# Mutating a minibinder against a Branchiostoma fatty acid-binding protein homolog

The starting binder covered a pair of short helices on the target, the turn between them and several neighbouring loops, a surface mixing hydrophobic side chains with charged ones. The target was fatty acid-binding protein homolog 6-like from Branchiostoma, and the binder was a helical miniprotein of 86 residues. Every structure and binding outcome here is a computational prediction, not an experimental measurement.

Target sequence: MAASAVDFSGTWRHQHSQNLEAFMAALGTPPSLRTRSKGFEPKVDVKEHNDDWITWSTTANGRTTTNHFKLGNEFYEDTGDGKKRKVVYFWNNDQLVSVFKDWDGTGTPLTITRWMDGHNVMAEVKFRDVTLKRIYRKS

Starting binder: MSEEEREEAEELIEELLEEFEESEEADREWYLSRGVIEEGADILAKWPAETAKKLRENPNIKSVADFLYDVLMNPLPSDEYRKYLR

Predicted complex (target, then binder):
């Protein structure tokens, strides 16, 4: 199926992360920066449009980053850290998958798989041998 | 910016500086474990505290928030980091 019946449209607030410390280490975050990172609680606003277009906004600490993209099309996402990274989003059954083929310039991919679990959106972020799990609740 | 907002920014900057300075040795050891040479590890471990000191020049809650966001979201490597890899 090219399209999913699942609709991620809505406002989502971060509730919990599992394995965040190990994930930050895999990203190259030095110990001095990890304490403040643990209190980082973004809000995500998603709007799914006709013809597989999505508007995806993340707000944290008063700063909003917005991306507009079409499923299946590669584009450069503003990942919120001052960088633009090539990514593609697509449906795998009821899961929304995004793949960055080269996250850090070393040829190493980063993959995010998102799915609905009741009123929560679950996200698994994989980078190297580490998986971060994040839970968001609809507000 | 009000006096209260400036004082709040100053307090936050000093908290950050203390945290970063207390963690310098841990950062240095971590960089060494990832293959950074000693000269680079020394420089990179001091970078958070040195940057926080620059915020003292014009204390502003927005500037501190922007610094924290950029630092938290910018994992290595950078051009500076790469020149110190073995």
């Amino acid at each position: 199926m090219a399209a999913s019946a699942v609709d991620f449209s809505g406002t989502w607030r971060h509730q919990h992360s599992q394995n965040l410390e190990a994930f930050m280490a895999a990203l190259g975050t030095p110990p001095s920066l990890r304490t403040r990172s643990k209190g980082f609680e973004p809000k995500v606003d998603v709007k799914e449009h006709n013809d597989d277009w999505i508007t995806w906004s993340t707000t944290a600490n008063g700063r909003t980053t917005t991306n507009h993209f079409k499923l299946g099309n590669e584009f450069y996402e503003d990942t919120g850290d001052g960088k633009k990274r090539k990514v593609v989003y697509f449906w795998n059954n009821d899961q929304l998958v995004s793949v960055f083929k080269d996250w850090d310039g070393t040829g190493t991919p980063l993959t995010i798989t998102r799915w609905m679990d009741g009123h929560n959106v679950m996200a698994e972020v994989k980078f190297r041998d580490v998986t971060l799990k994040r839970i968001y609740r609809k507000s | 910016m009000s006096e209260e907002e400036r004082e709040e920014a100053e307090e936050l900057i000093e908290e950050l500086l203390e945290e970063f300075e207390e963690s310098e040795e841990a950062d240095r050891e971590w960089y060494l474990s990832r293959g950074v040479i000693e000269e680079g590890a020394d420089i990179l471990a001091k970078w958070p505290a040195e940057t926080a000191k620059k915020l003292r020049e014009n204390p502003n809650i927005k500037s501190v928030a922007d610094f924290l966001y950029d630092v938290l979201m910018n994992p290595l490597p950078s051009d500076e980091y790469r020149k110190y890899l073995r």

The binder's first helix lay against target residues Gly28 to Arg36, while its third helix reached target Phe40, Arg63 and Asp81. Each mutant was built on the best design so far, called the working design, and compared with it.

## Leu16→Val/Asp27→His/Leu76→Val

The model suggested that Leu16→Val/Asp27→His/Leu76→Val severely hindered recognition of the target. Binder Leu16 had rested on target Arg36, Leu76 had grazed target Gly28, and Asp27 had hydrogen-bonded to both the side chain and backbone of target Ser32. Histidine might not reproduce that arrangement, but the mutant could not be placed reliably and no single mutation could be blamed. The starting design was retained.

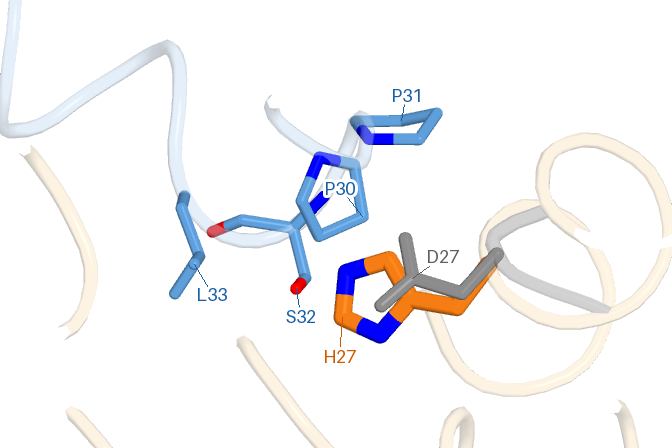
Asp27→His overlaid on the earlier pose near target Pro30 to Leu33, with the old side chain gray, the new one orange and target residues blue. Here and below, any dashes link polar atoms that lie close in one sampled model; some don't hold up in repeat predictions, and the text doesn't count them.

## Trp30→Phe

The Trp30→Phe mutant's predicted grip on the target was tighter than before. Phenylalanine kept the tryptophan's packing along target Gly28 to Pro31 and added target Ala25, whose backbone also gained a hydrogen bond from binder Arg34. Binder Pro48 lost contact with target Leu33. The smaller ring probably fitted this turn more closely, and the mutant became the working design.

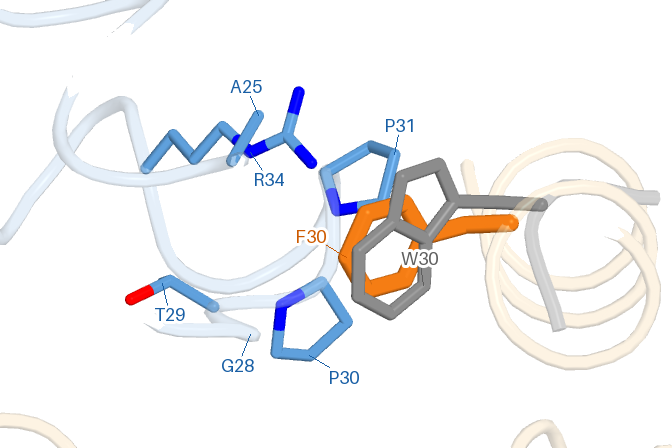
Trp30→Phe with target Ala25, Gly28 to Pro31 and Arg34.

## Arg56→Lys

For mutant Arg56→Lys, computed binding was essentially preserved. Neither side chain made lasting contact with the target from this site in the binder's second helix, and the positive charge was conserved. The mutation was not kept.

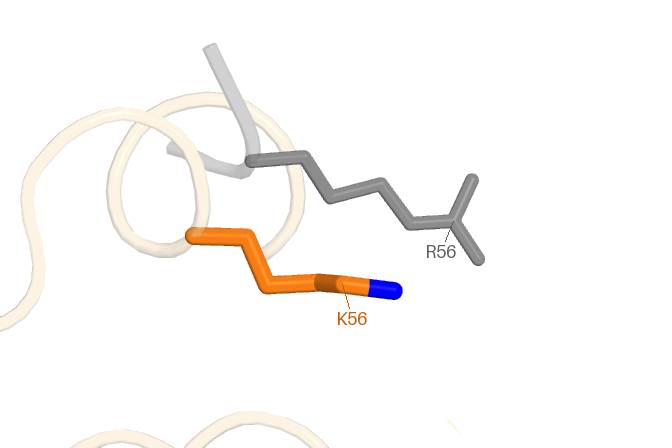
Arg56→Lys, with no target residue near enough to be drawn.

## Leu12→Phe

The sequence containing Leu12→Phe was predicted to bind about as tightly as the working design. Leucine had only brushed target Arg36, whereas the larger ring packed against it, and binder Arg82 gained a hydrogen bond to the backbone of target Asp104. These additions brought no evident benefit, so Leu12 stayed.

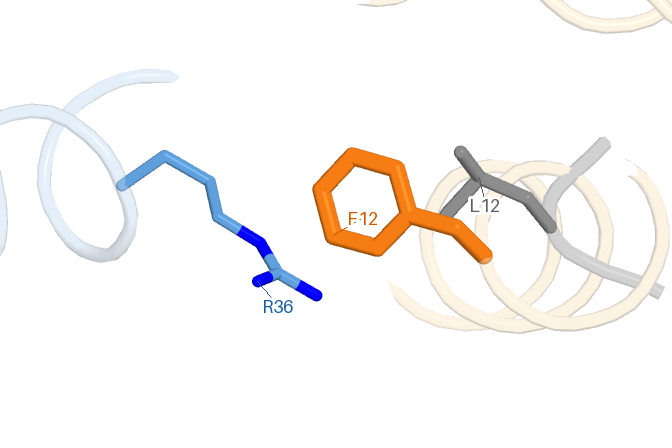
Leu12→Phe beside target Arg36.

## Leu16→Gln

With Leu16→Gln, affinity was expected to stay put. The residue exchanged packing on target Arg36 for a hydrogen bond to the backbone of target Ser32. Binder Glu15 lost its salt bridge to Arg36, while binder Pro48 and Tyr69 found new contacts. Gains and losses may have cancelled, and Leu16 was retained.

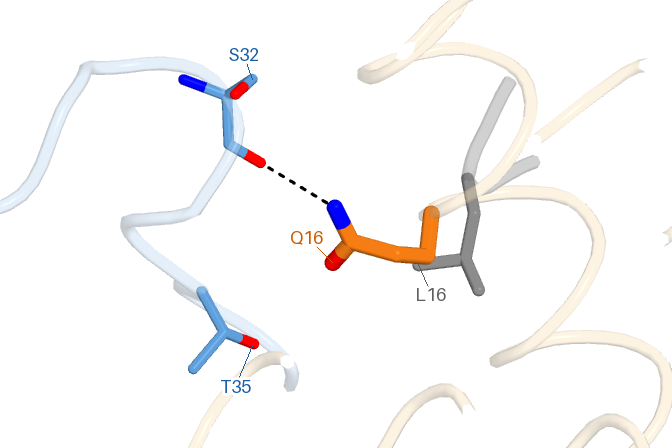
Leu16→Gln near target Ser32 and Thr35, with the old binder overlaid on the new pose.

## Glu15→Asp/Ala26→Ser/Arg34→His

Once Glu15→Asp/Ala26→Ser/Arg34→His was introduced, modelled binding fell far below that of the working design. The shorter Asp15 did not keep the salt bridge to target Arg36, Ser26 scarcely met target Pro31 where alanine had packed, and His34 lacked the hydrogen bond to target Ala25. These losses could not be separated, and all three mutations were dropped.

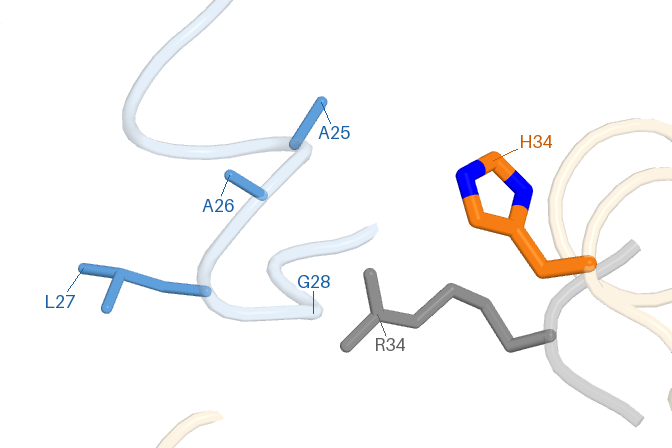
Binder Arg34→His opposite target Ala25 to Gly28.

## Glu15→Trp

The model indicated that Glu15→Trp greatly hindered recognition of the target. Tryptophan packed on target Arg36 in place of the salt bridge, while binder Leu16 and Glu19 both lost their contacts with that arginine. Since Leu16→Gln had lost the Glu15 bridge harmlessly, the wider disruption by a bulky, uncharged ring seemed the likelier cause. Glu15 stayed.

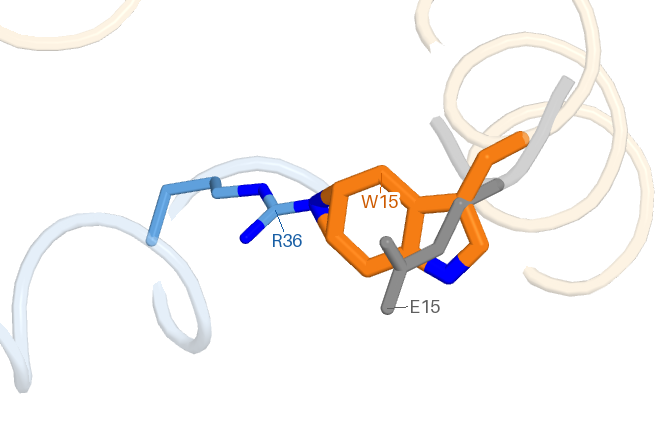
Glu15→Trp against target Arg36.

## Arg34→Glu

The Arg34→Glu mutant's computed grip was about the same as before. The binder's hydrogen bond to the backbone of target Ala25 disappeared, and binder Pro48 returned to target Leu33. Tolerance of a charge reversal suggested that this bond was dispensable and had not been the main benefit of Trp30→Phe. The working design was unchanged.

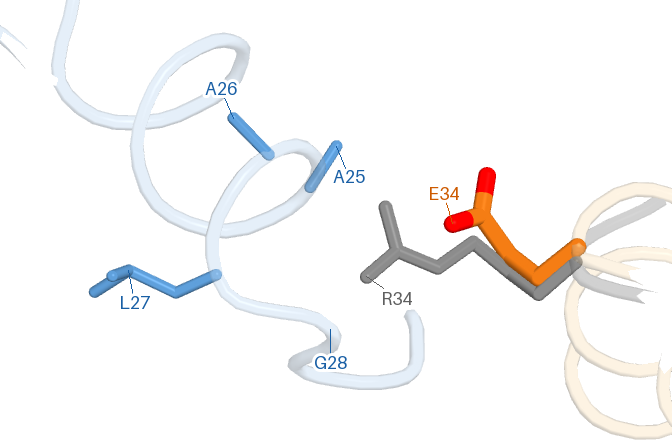
Binder Arg34→Glu opposite target Ala25 to Gly28.

## Leu72→Met

Mutant Leu72→Met largely preserved predicted binding. From the binder's third helix, methionine still packed on target Ser37 and Phe40, though no longer on Arg36. A flexible hydrophobic side chain of similar size apparently served as well as leucine, but it was not adopted.

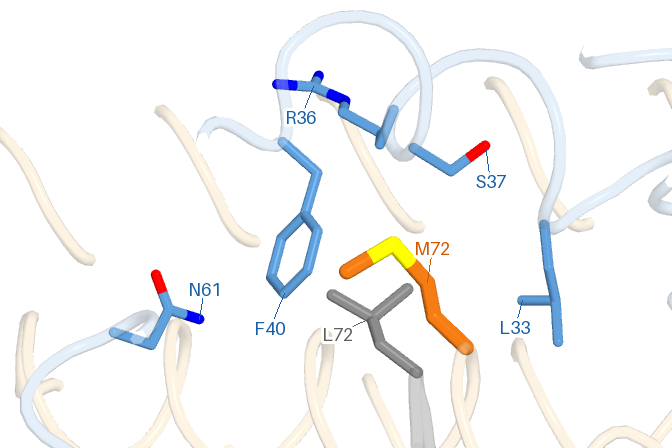
Leu72→Met among target Leu33, Arg36, Ser37, Phe40 and Asn61.

## Ser23→Gly/Met73→Phe/Leu76→Glu

The sequence containing Ser23→Gly/Met73→Phe/Leu76→Glu bound more tightly in the model. Gly23 gave up most of serine's contact with target Ser32. Met73 had packed on target Gly80 and Asp81, whereas Phe73 hydrogen-bonded through its backbone to target Trp103. Glu76 replaced a marginal contact at target Gly28 with a salt bridge to target Lys83.

Binder Trp47 also settled on target Pro30 and Leu33, and Pro48 regained Leu33, although binder Leu72 left target Arg36. Charge pairing and added packing could both have helped, but no mutation was isolated. All three entered the working design.

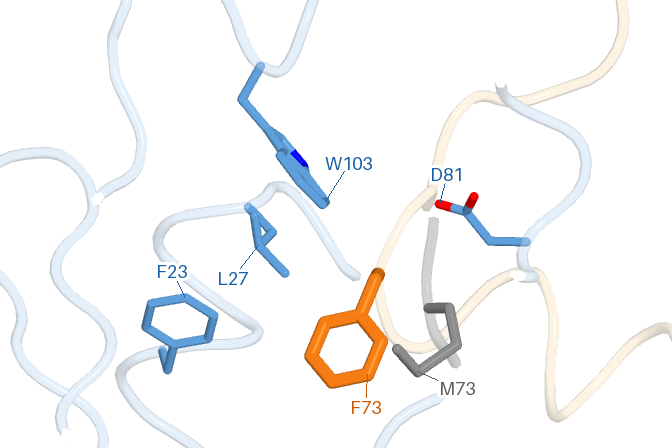
Met73→Phe with target Phe23, Leu27, Asp81 and Trp103, the old binder overlaid on the new pose.

## Ala65→Lys

With Ala65→Lys, affinity was predicted to decrease. The backbone of binder Ala65 had hydrogen-bonded to target Asn61, which lysine only skimmed. Binder Trp47 also came off target Pro30 and Leu33, and binder Phe20 off target Ser32. The longer side chain may have disturbed the seating of the third helix, and Ala65 was retained.

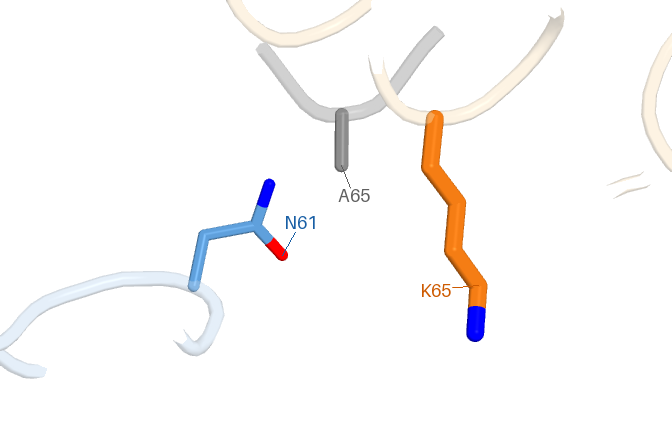
Ala65→Lys beside target Asn61.

## Phe20→His

On introducing Phe20→His, computed binding dropped far below the working design's. Phenylalanine had packed on target Ser32 and Leu33. Histidine kept Ser32 and hydrogen-bonded to it but lost Leu33, as did binder Trp47 and Phe67. The polar ring probably undid a hydrophobic cluster around this leucine, a loss that new hydrogen bonds did not offset. Phe20 stayed.

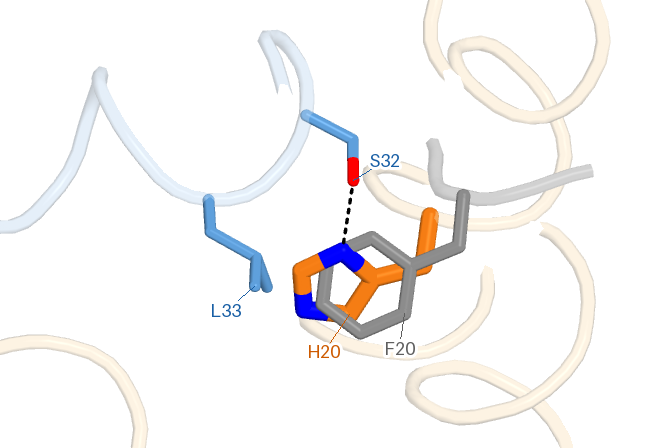
Binder Phe20→His with target Ser32 and Leu33.

## Ala65→Met/Phe67→Leu/Val71→Ala

The model suggested that Ala65→Met/Phe67→Leu/Val71→Ala strongly impaired recognition. Met65 lost the backbone hydrogen bond to target Asn61. Binder Phe67 and Val71 had both packed on target Leu33, but Leu67 made no lasting contact and Ala71 hardly reached it. The binder shifted, and its Trp47 also left Leu33. Uncovering that leucine and enlarging residue 65 were both plausible causes, and the mutant was discarded.

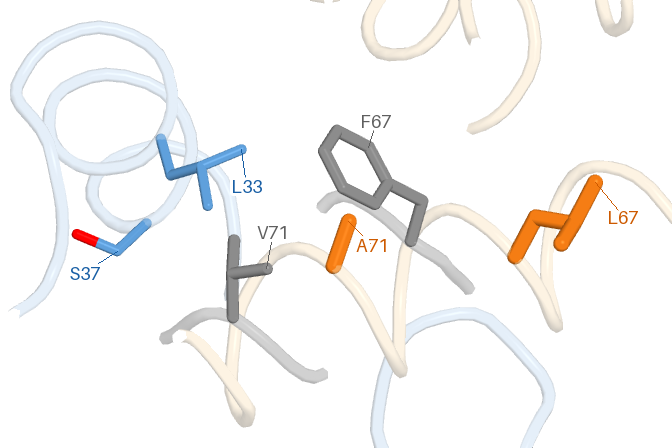
Val71→Ala and Phe67→Leu near target Leu33 and Ser37.

## Arg34→Gln/Trp47→Asp/Ala65→Leu

The predicted grip of the Arg34→Gln/Trp47→Asp/Ala65→Leu mutant was much looser than before, and no dependable pose emerged. Binder Arg34's bond to target Ala25 had already appeared dispensable. Suspicion therefore fell on putting a charge where Trp47 had covered target Pro30 and Leu33, and on enlarging Ala65 beside target Asn61, though neither was isolated. None was kept.

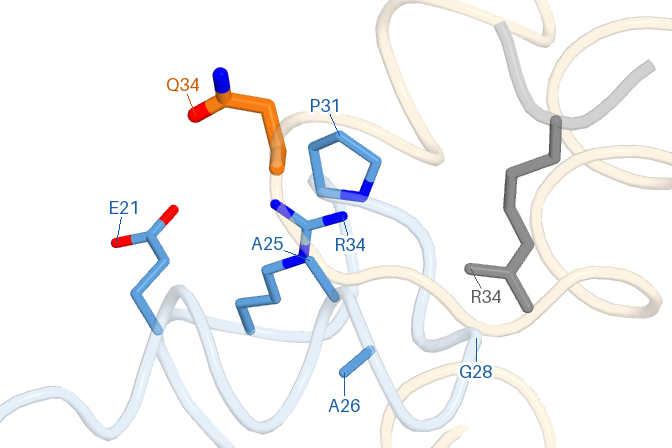
Binder Arg34→Gln overlaid on the earlier pose, near target Glu21, Ala25, Ala26, Gly28, Pro31 and Arg34.

## Val71→Ser

For mutant Val71→Ser, modelled binding was enhanced. Serine still packed on target Leu33, and the backbones of binder residues 71 and 72 now hydrogen-bonded to target Thr29. Binder Tyr69 moved from target Ala60 onto Gly39 and Asn61, while binder Leu68 gave up contacts with target Arg36 and Ser37. Replacing the branched valine with a small polar residue seemed to let the helix reseat. This became the working design.

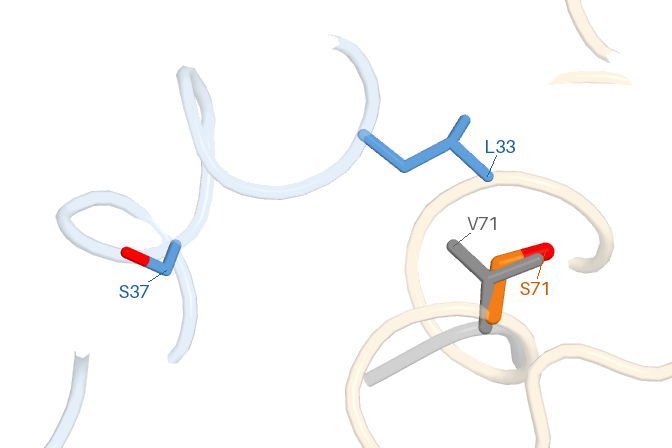
Val71→Ser with target Leu33 and Ser37.

## Phe30→Leu/Tyr31→His/Leu72→Met

The sequence containing Phe30→Leu/Tyr31→His/Leu72→Met was predicted to bind far more loosely, and its position on the target was uncertain. Binder Phe30 and Tyr31 had both covered target Pro30, while binder Leu72 had packed on target Met24, Ser37 and Phe40. Methionine had been tolerated earlier, albeit in a different background, so altering the aromatic pair was the likelier cause. The mutations were dropped.

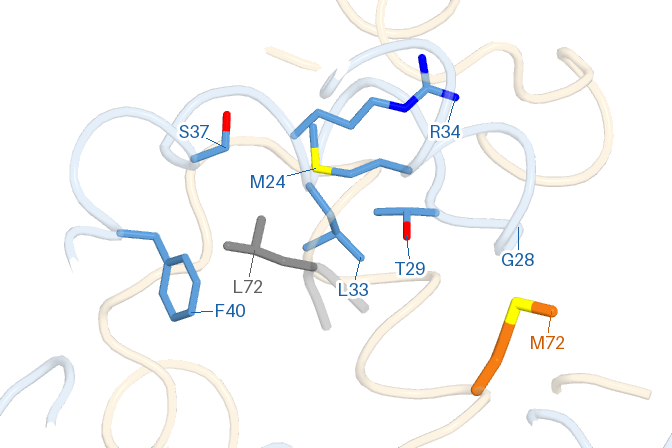
Leu72→Met overlaid on the earlier pose, among target Met24, Gly28, Thr29, Leu33, Arg34, Ser37 and Phe40.

## Pro48→Met

With Pro48→Met, affinity was expected to decline. Methionine kept proline's contact with target Leu33 and extended to target Pro30. However, binder Trp47 and Phe67 lost Leu33, and binder Leu72 moved onto it from target Phe40. The longer side chain may have crowded out better-fitting neighbours, so Pro48 stayed.

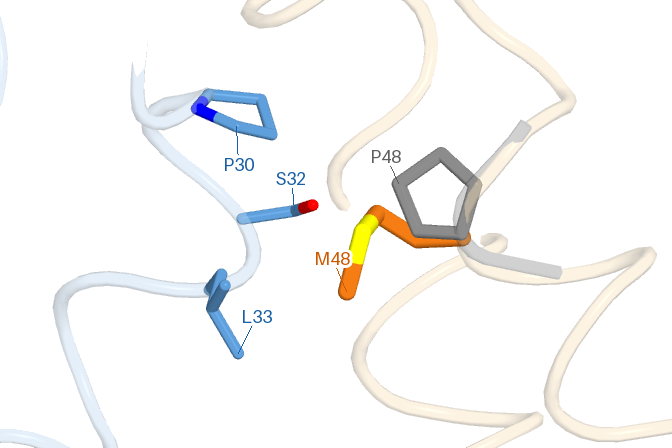
Pro48→Met with target Pro30, Ser32 and Leu33.

## Leu68→Phe

Once Leu68→Phe was made, predicted binding fell below the working design's. The ring packed on target Arg36, which leucine had only grazed, and binder Pro75 reached target Leu27, but binder Ser71 lost target Leu33. The extra bulk perhaps nudged the helix away from that leucine. Leu68 was retained.

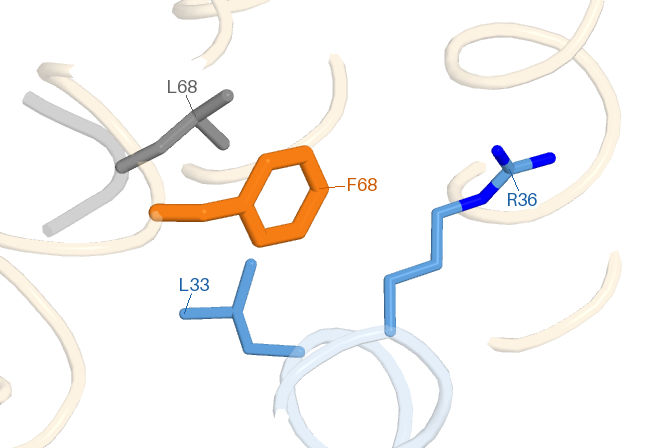
Leu68→Phe near target Leu33 and Arg36.

## Tyr69→Thr

The model suggested that Tyr69→Thr had little effect on recognition. Threonine traded packing on target Gly39, Phe40 and Asn61 for a hydrogen bond to Asn61. Binder Phe73 left target Leu20 and Phe23 but gained Asp81, and binder Leu72 left target Met24. The contacts did not readily explain why so much packing could be spared. The mutation was not adopted.

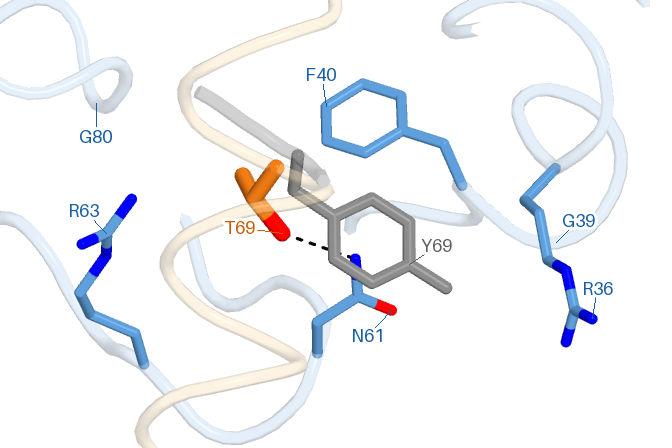
Tyr69→Thr among target Arg36, Gly39, Phe40, Asn61, Arg63 and Gly80.

## The final design

The best design carried Ser23→Gly/Trp30→Phe/Val71→Ser/Met73→Phe/Leu76→Glu. It was predicted to bind far better than the starting binder, with a confidently modelled interface.

Final binder: MSEEEREEAEELIEELLEEFEEGEEADREFYLSRGVIEEGADILAKWPAETAKKLRENPNIKSVADFLYDSLFNPEPSDEYRKYLR

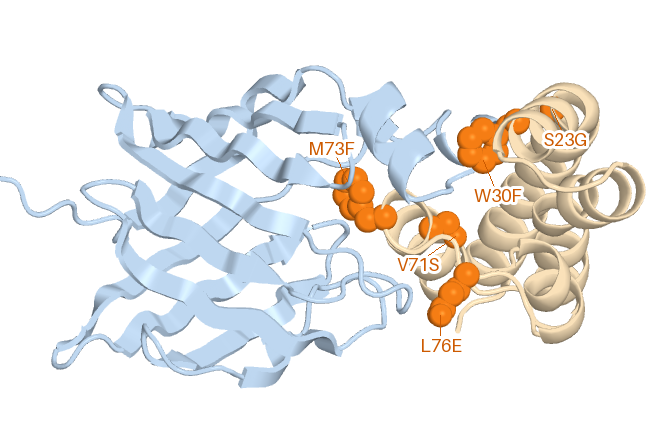
The whole final complex, with the target pale blue, the binder pale orange and side chains that differ from the start as orange spheres.

## What the predictions favored

The predictions favored a close-fitting, largely hydrophobic cover over target Leu33, supplied by binder Phe20, Trp47, Pro48 and Phe67, with a small serine at 71 whose backbone reached target Thr29. Over the turn around target Pro30, they favored phenylalanine rather than tryptophan at binder position 30, next to Tyr31. Binder Asp27, hydrogen-bonded to target Ser32, was changed only in combination, so its importance remained an inference.

In the final model, hydrophobic binder Leu72 and Phe73 covered target Met24 and Phe40. Acidic binder residues met the surrounding positive charges, with Glu15 and Glu19 at target Arg36, Asp66 and Asp70 at target Arg63, and Glu76 at target Lys83. Binder positions 12, 16, 34, 56, 69 and 72 each tolerated a substitution without improving.

The predictions argued against a polar ring at binder position 20 and against larger side chains at 15, 48, 65 and 68. Added contacts were often a poor trade when they came at the expense of the existing fit around target Leu33 or Arg36.